User: The target is a DUF4242 domain-containing protein from Caldilineaceae.

Target sequence: MLYTTRFRLKESLTPKDMVEVNRLIDTKIIPAANNVEGVRSSACYQSSNGELIMILDVADLATVDRILADKGCQAVFGEFYAHSVRTGGEIFFDRPAWQALYGRTS

Starting minibinder: SEKEKAVKFLAKLLRAAKIELKADKVHYELQGNQPPNEERKQRIESYMEFLIDLLRMLISDEELEEILKKIN

A model of the two together, with the target as the first chain:
Amino acid sequence: MLYTTRFRLKESLTPKDMVEVNRLIDTKIIPAANNVEGVRSSACYQSSNGELIMILDVADLATVDRILADKGCQAVFGEFYAHSVRTGGEIFFDRPAWQALYGRTS
Amino acid sequence: SEKEKAVKFLAKLLRAAKIELKADKVHYELQGNQPPNEERKQRIESYMEFLIDLLRMLISDEELEEILKKIN
């Protein structure tokens, strides 16, 4: 399953700040996420509208709870929020099991 | 059974929606307790109500109460 979180960078950032923010993502945030039990991989992408999205491939929902409680993750995201704001996040699953409802919409 | 699979999936979606609300709260607190996005919170809560309505099509009110207790 995928655990996603989205951010917007603050308008006050200089080009030097942008370089440092990306270094923080690559050297602290991604490693901290990957260090949590049940995280299979993590990556950060930039959208066409200037937002950032972090996408984590996680084993289960308990892994998401561990991420949220992890002091290492809290610390690096706290540092990151000097430069950004959270704009959202979602959890994505494979689509199964709608067949049981097909005959019940009437 | 297909019914049991559907119930497990819908309960999982409901738990995930609650975790998204928790994630919003944790991250907004890390930003210095900025007010949460109320529109997004309302959309997630409305989605949870939709999921509960789907579960009511498959299980008894008593079974639904037990699921809701485990999610809290």

Expert: All structures and effects here are computed, by comparing predicted interfaces, and none is measured.

User: What happens on mutating the binder's leucine 13 to valine, arginine 40 to methionine and methionine 57 to leucine?

Expert: Predicted binding is essentially unchanged, so the start remains the incumbent. Val13 still rests against target Phe93, while Leu57 lets go of target Arg104. Met40 gives up a salt bridge to target Glu90 and a hydrogen bond to the Gly89 backbone, but also removes a positive charge near target Arg6 and Arg86. Those effects may offset each other.

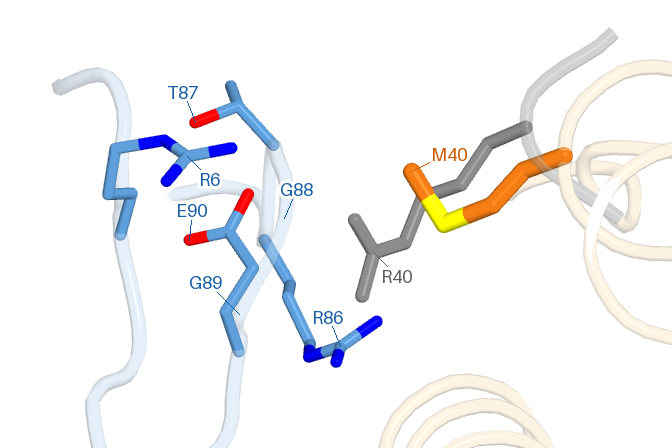
Arginine 40 to methionine near target Arg6, Arg86 and Glu90, with the old side chain gray, the new one orange and target residues blue. Here and below, any dashes link polar atoms that lie close in one sampled model; the discussion ignores those that don't recur across predictions.

User: What about lysine 12 to methionine, histidine 27 to arginine and leucine 58 to tyrosine?

Expert: This mutant ranks far worse and cannot be reliably placed on the target. His27 normally lies against target Phe77, Tyr81 and Arg86, hydrogen-bonding to Tyr81. An arginine there could repel Arg86, though the mutations at 12 and 58 also alter residues touching the target, at Phe93 and Leu101.

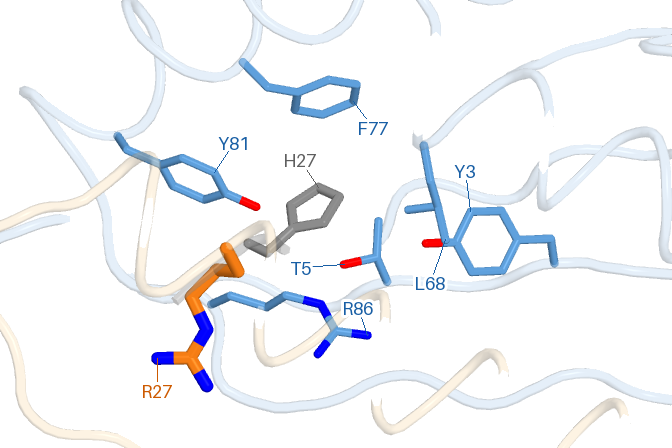
Histidine 27 to arginine beside target Phe77, Tyr81 and Arg86.

User: And lysine 25 to glutamate?

Expert: It ranks about level with the incumbent. Neither side chain at this first-helix position keeps hold of the target, which probably explains why reversing the charge matters little.

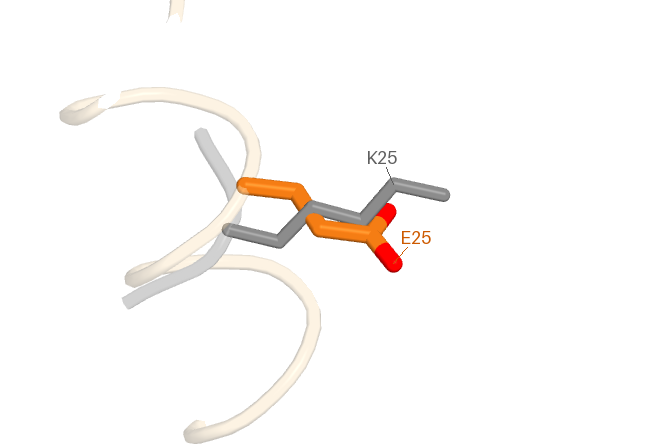
Lysine 25 to glutamate, with no target residue close enough to draw.

User: How do alanine 6 to aspartate, leucine 30 to phenylalanine and arginine 40 to glutamate fare?

Expert: They are predicted to destabilize the complex. Phe30 keeps the leucine's partners, target Gln74 and Tyr81, but binder Gln31 loses its hydrogen bond to the target's Arg86 backbone. Glu40 drops away from the target, and Asp6 puts a charge beside nonpolar target Ala100 and Leu101. Any of these could contribute.

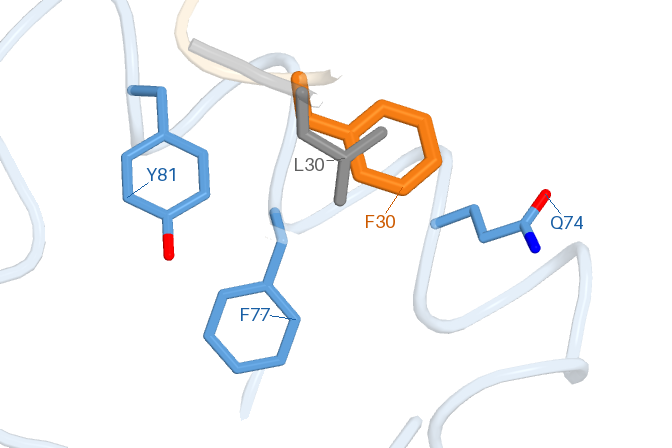
Leucine 30 to phenylalanine near target Gln74, Phe77 and Tyr81.

User: Suppose we change arginine 15 to proline, histidine 27 to methionine and tyrosine 28 to glutamate?

Expert: Predicted binding is reduced, and the binder's position becomes uncertain. The mutations remove Arg15's salt bridge to target Asp65, His27's hydrogen bond to target Tyr81 and the Tyr28 ring that leans on target Arg86. Proline may also kink the first helix, which carries most of the interface.

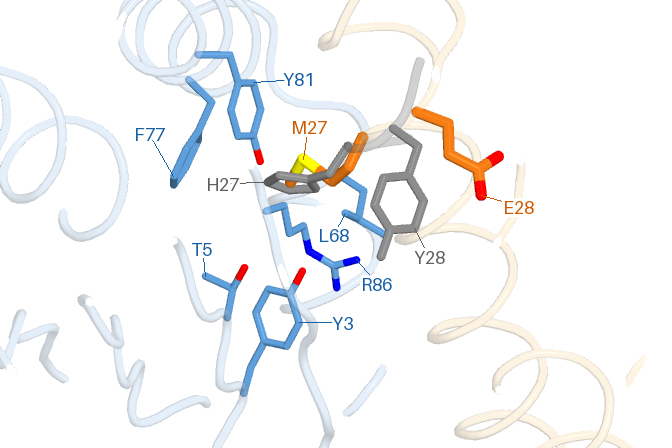
Histidine 27 to methionine and tyrosine 28 to glutamate near target Phe77, Tyr81 and Arg86.

User: What follows from lysine 3 to asparagine, isoleucine 19 to valine, glutamate 20 to alanine and lysine 22 to proline?

Expert: The mutant ranks far worse, with no trustworthy arrangement of the complex. Lys3 is peripheral, but Ile19 and Glu20 both meet target Ile91, and both get shorter. Pro22 is a likely culprit, since it removes a salt bridge to target Asp65 and interrupts the helix's backbone hydrogen bonding.

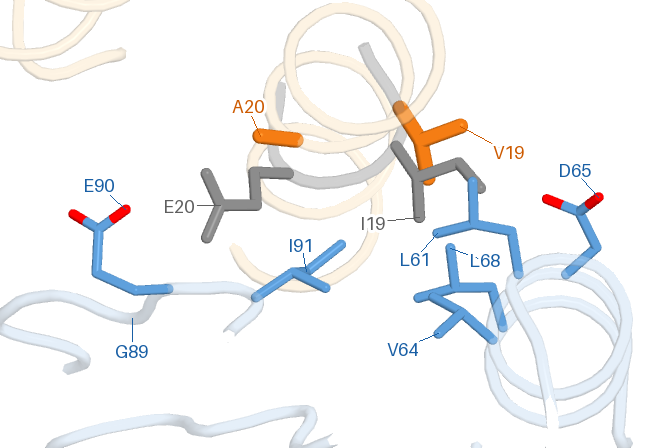
Isoleucine 19 to valine and glutamate 20 to alanine near target Leu61, Val64, Glu90 and Ile91.

User: And lysine 5 to alanine, tyrosine 28 to methionine and arginine 40 to proline?

Expert: These rank worse. Position 5 stays off the interface, Met28 leaves target Arg86, and Pro40 abandons target Gly89 and Glu90. Since the mutant with Met40 holds level without those partners, proline straining the second helix is a possible factor.

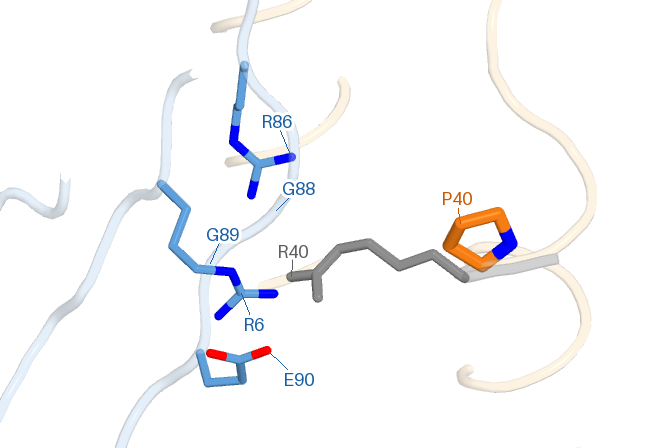
Arginine 40 to proline near target Arg86, Gly89 and Glu90.

User: What about leucine 10 to phenylalanine, arginine 15 to leucine, lysine 22 to arginine and arginine 40 to glutamate?

Expert: Predicted binding is reduced. Phe10 sits more fully against target Trp98 and Leu101, and Arg22 preserves its salt bridge to target Asp65. However, Leu15 cannot pair with Asp65, Glu40 disengages, and binder Ile19 slips off target Ile91. The losses apparently outweigh the added packing.

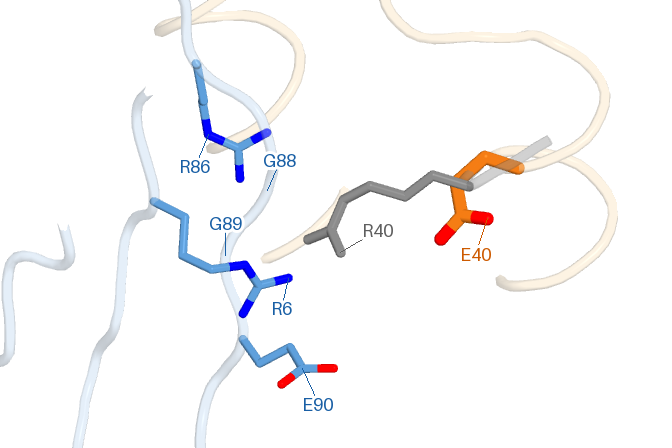
Arginine 40 to glutamate near target Arg6, Arg86 and Glu90.

User: What does lysine 12 to glutamate do?

Expert: It is predicted to stabilize the complex, and this mutant becomes the incumbent. Lys12 lies against target Phe93, whereas Glu12 also reaches target Leu61. Nearby, binder Phe9 gains contact with Phe93 and Leu10 with target Leu101. No new salt bridge appears, so the benefit may come from closer seating of the first helix.

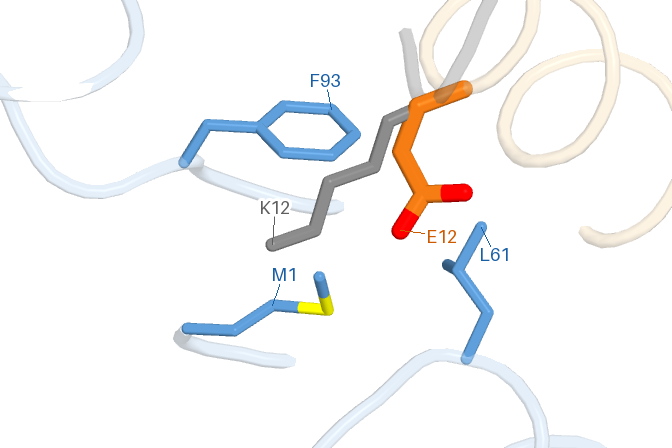
Lysine 12 to glutamate near target Met1, Leu61 and Phe93.

User: Now alanine 6 to glycine, glutamate 12 to leucine, alanine 16 to leucine and glutamate 20 to aspartate?

Expert: Predicted binding is greatly reduced. Leu16 has the same neighbors as alanine, target Leu61, Ile91 and Phe93, and its bulk may push the helix away. Consistent with that, Leu12 only grazes Leu61, and the shorter Asp20 loses the hydrogen bond to the Ile91 backbone. Gly6 could also loosen the helix.

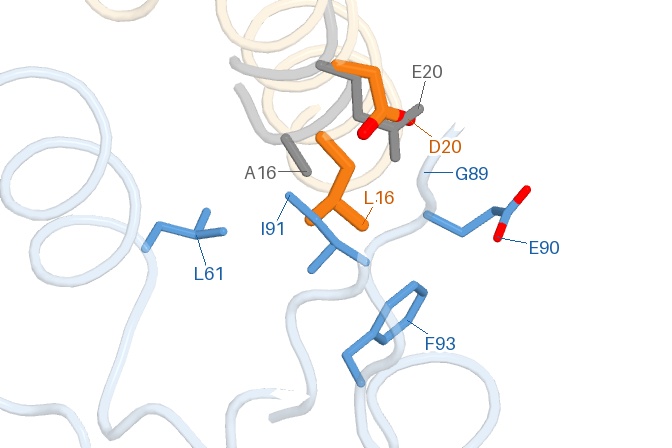
Alanine 16 to leucine and glutamate 20 to aspartate near target Leu61, Ile91 and Phe93.

User: And lysine 41 to glutamate?

Expert: The ranking hardly moves, and the incumbent stays. This second-helix position has no lasting contact with the target with either charge.

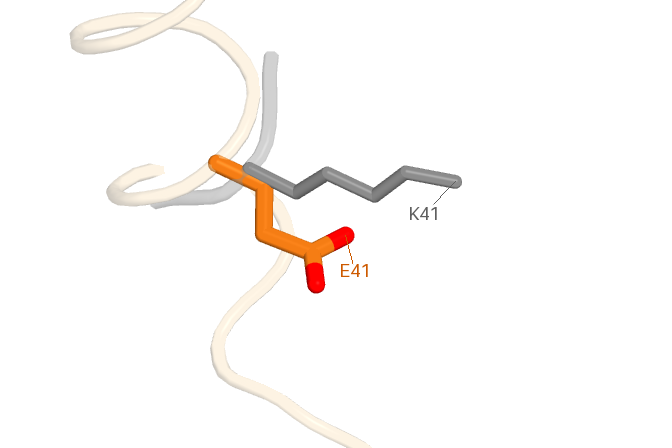
Lysine 41 to glutamate, with no target residue near enough to show.

User: What comes of arginine 15 to aspartate, alanine 16 to tryptophan, aspartate 24 to tyrosine and arginine 40 to asparagine?

Expert: They rank far worse, leaving no dependable model of the complex. The salt bridges from binder 15, 24 and 40 to target Asp65, Arg86 and Glu90 are no longer possible. Asp15 would face a like charge, and Trp16 probably overfills the alanine's space.

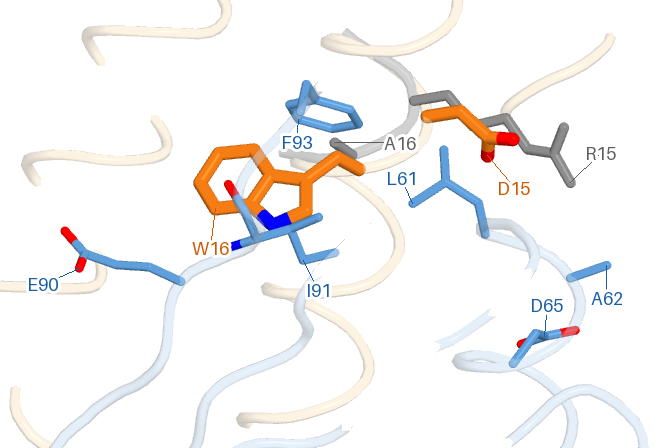
Alanine 16 to tryptophan and arginine 15 to aspartate near target Leu61, Asp65, Ile91 and Phe93.

User: How about phenylalanine 9 to methionine, glutamate 12 to aspartate, glutamate 20 to tyrosine and lysine 22 to arginine?

Expert: This set is predicted to destabilize the complex severely. Tyr20 reaches target Tyr3 and hydrogen-bonds to the backbone of target Thr4 and Glu90, while Arg22 holds target Asp65. But Met9 loses target Phe93 and Trp98, and Asp12 only brushes target Leu61 and Phe93. Poorer coverage of this hydrophobic patch plausibly dominates.

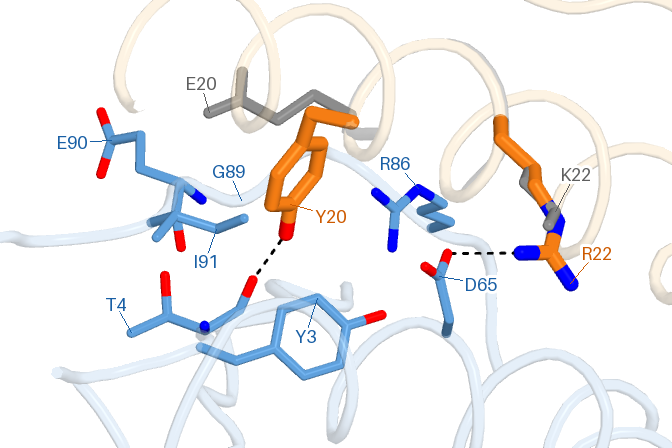
Glutamate 20 to tyrosine and lysine 22 to arginine near target Tyr3, Asp65, Glu90 and Ile91.

User: What about just glutamate 20 to methionine?

Expert: Predicted binding is about the same, so it is not kept. Met20 still lies along target Glu90 and Ile91, but trades the hydrogen bond to Ile91 for contact with target Tyr3, and binder Ile19 leaves Ile91. The exchange looks roughly even.

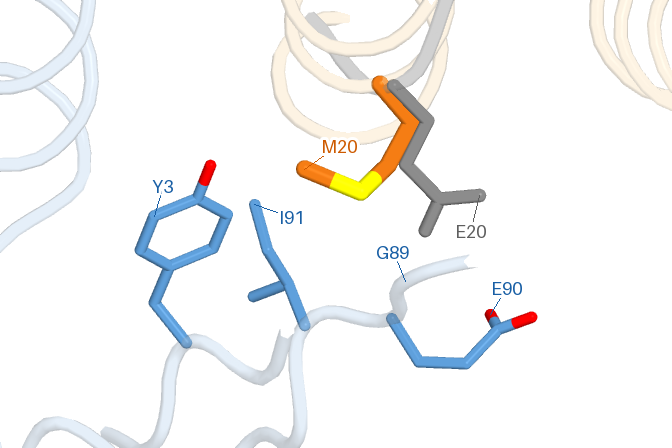
Glutamate 20 to methionine beside target Tyr3, Glu90 and Ile91.

User: And the binder's leucine 68 to methionine?

Expert: It ranks alongside the incumbent. This is a conservative swap in the third helix, and neither residue engages the target.

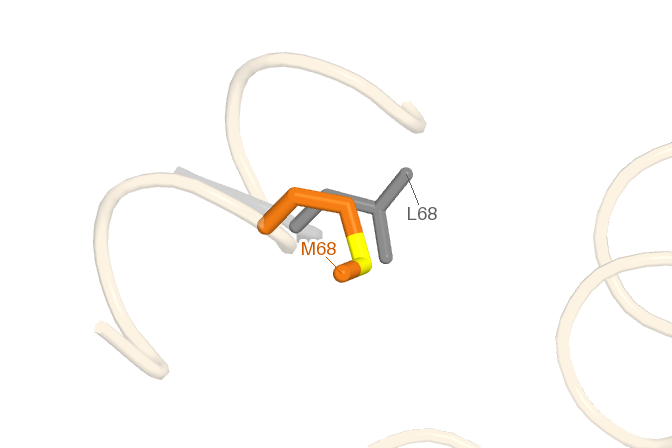
Leucine 68 to methionine in the binder, with no target residue within drawing range.

User: What does isoleucine 19 to valine do alone?

Expert: Predicted binding is essentially unchanged. The smaller side chain keeps target Val64 and Ile91 but loses Leu61 and Asp65, while binder Val26 picks up target Leu68. This suggests that the earlier mutant containing Val19 suffers mainly from its other mutations.

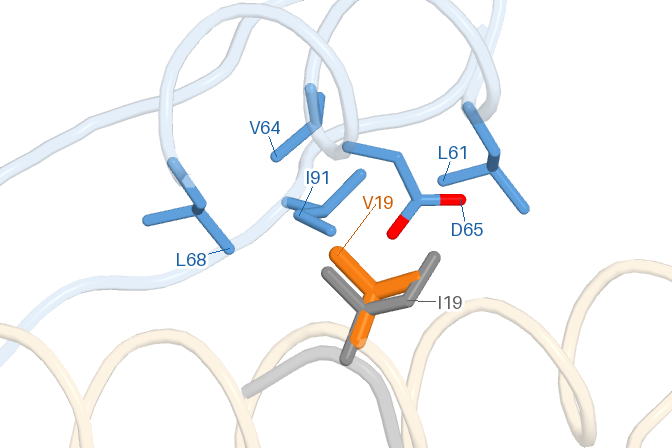
Isoleucine 19 to valine near target Leu61, Val64, Asp65 and Ile91.

User: What about tyrosine 28 to asparagine, asparagine 33 to glycine, isoleucine 52 to lysine and leucine 54 to glutamate?

Expert: The mutant ranks better and becomes the incumbent, with all four mutations. None of these positions has a stable target contact in the previous incumbent, and afterward Glu54 merely skims target Tyr102. The contacts do not explain the gain.

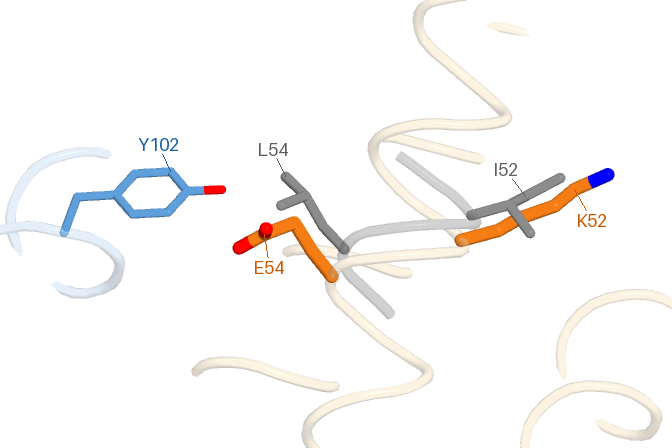
Leucine 54 to glutamate and isoleucine 52 to lysine, with target Tyr102.

User: And leucine 30 to threonine?

Expert: Predicted binding is sharply reduced. Thr30 still touches target Tyr81 but no longer reaches Gln74. Neighboring binder Gln31 also loses target Val85 and Arg86, including its backbone hydrogen bond. Threonine is shorter, more polar and less suited to helices, so leucine probably anchors this end of the first helix.

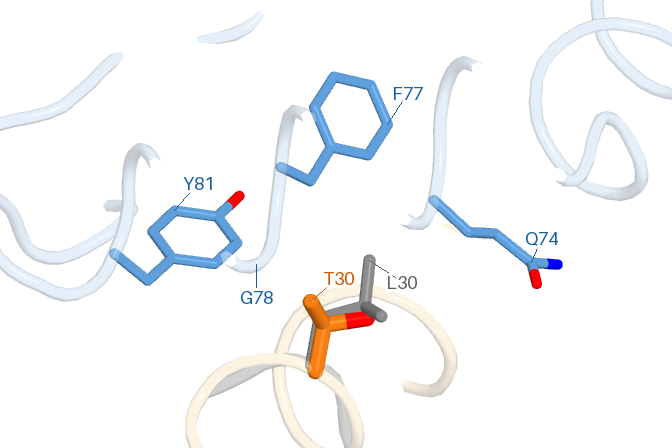
Leucine 30 to threonine near target Gln74, Phe77 and Tyr81.

User: What happens with glutamate 20 to methionine, glutamine 34 to methionine and tyrosine 47 to glutamate?

Expert: Predicted binding is improved, and all three are kept. Met20 again swaps its hydrogen bond for contact with target Tyr3. Met34, in a loop, and Glu47, in the second helix, shed faint contacts with target Val85 and Trp98. Met20 alone is neutral on an earlier incumbent, so the gain may depend on the other mutations, though the contacts do not show how.

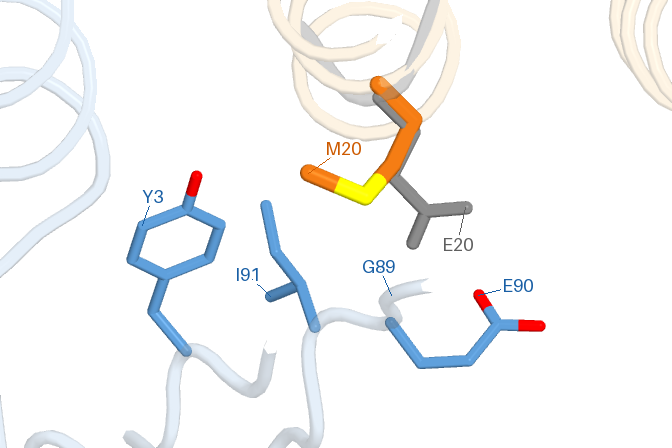
Glutamate 20 to methionine near target Tyr3, Gly89, Glu90 and Ile91.

User: Which design is best overall?

Expert: This latest incumbent, which ranks far better than the start and has a confidently predicted interface. It carries Glu12, Met20, Asn28, Gly33, Met34, Glu47, Lys52 and Glu54.

Its sequence: SEKEKAVKFLAELLRAAKIMLKADKVHNELQGGMPPNEERKQRIESEMEFLKDELRMLISDEELEEILKKIN

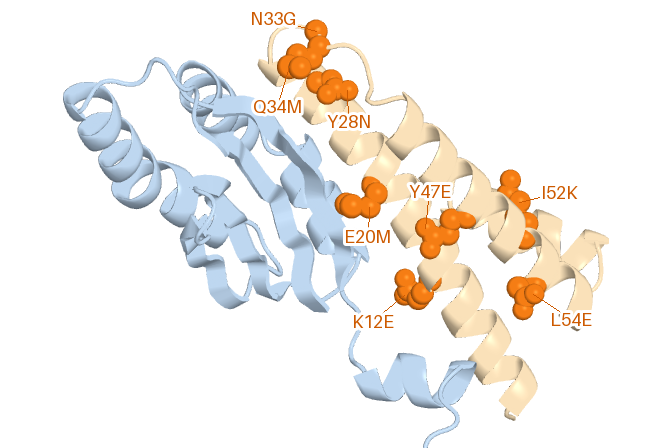
The final complex, with the target pale blue, the binder pale orange and side chains that differ from the start as orange spheres.

User: So what does this target want from a binder?

Expert: The predictions favor an unbroken first helix with nonpolar side chains along its contact face. Binder Phe9, Leu10 and Leu13 cover the patch formed by target Phe93, Trp98 and Leu101. A small Ala16 fits against target Leu61 and Phe93, isoleucine or valine at 19 meets target Val64, and glutamate or methionine at 20 lies along target Glu90 and Ile91.

Around these, binder Arg15 and Lys22 pair with target Asp65, and binder Asp24 with target Arg86. Binder His27, Leu30 and Gln31 surround target Tyr81. The clearest evidence, from single mutations, favors glutamate over lysine at 12 and leucine over threonine at 30, while binder positions 25, 41 and 68 tolerate the swaps tried.

The predictions disfavor prolines in the helices, bulk at 16, aspartate at 12 or 20, replacing His27 and losing the positive charge at 15, although each of these warnings comes from mutants with several mutations at once.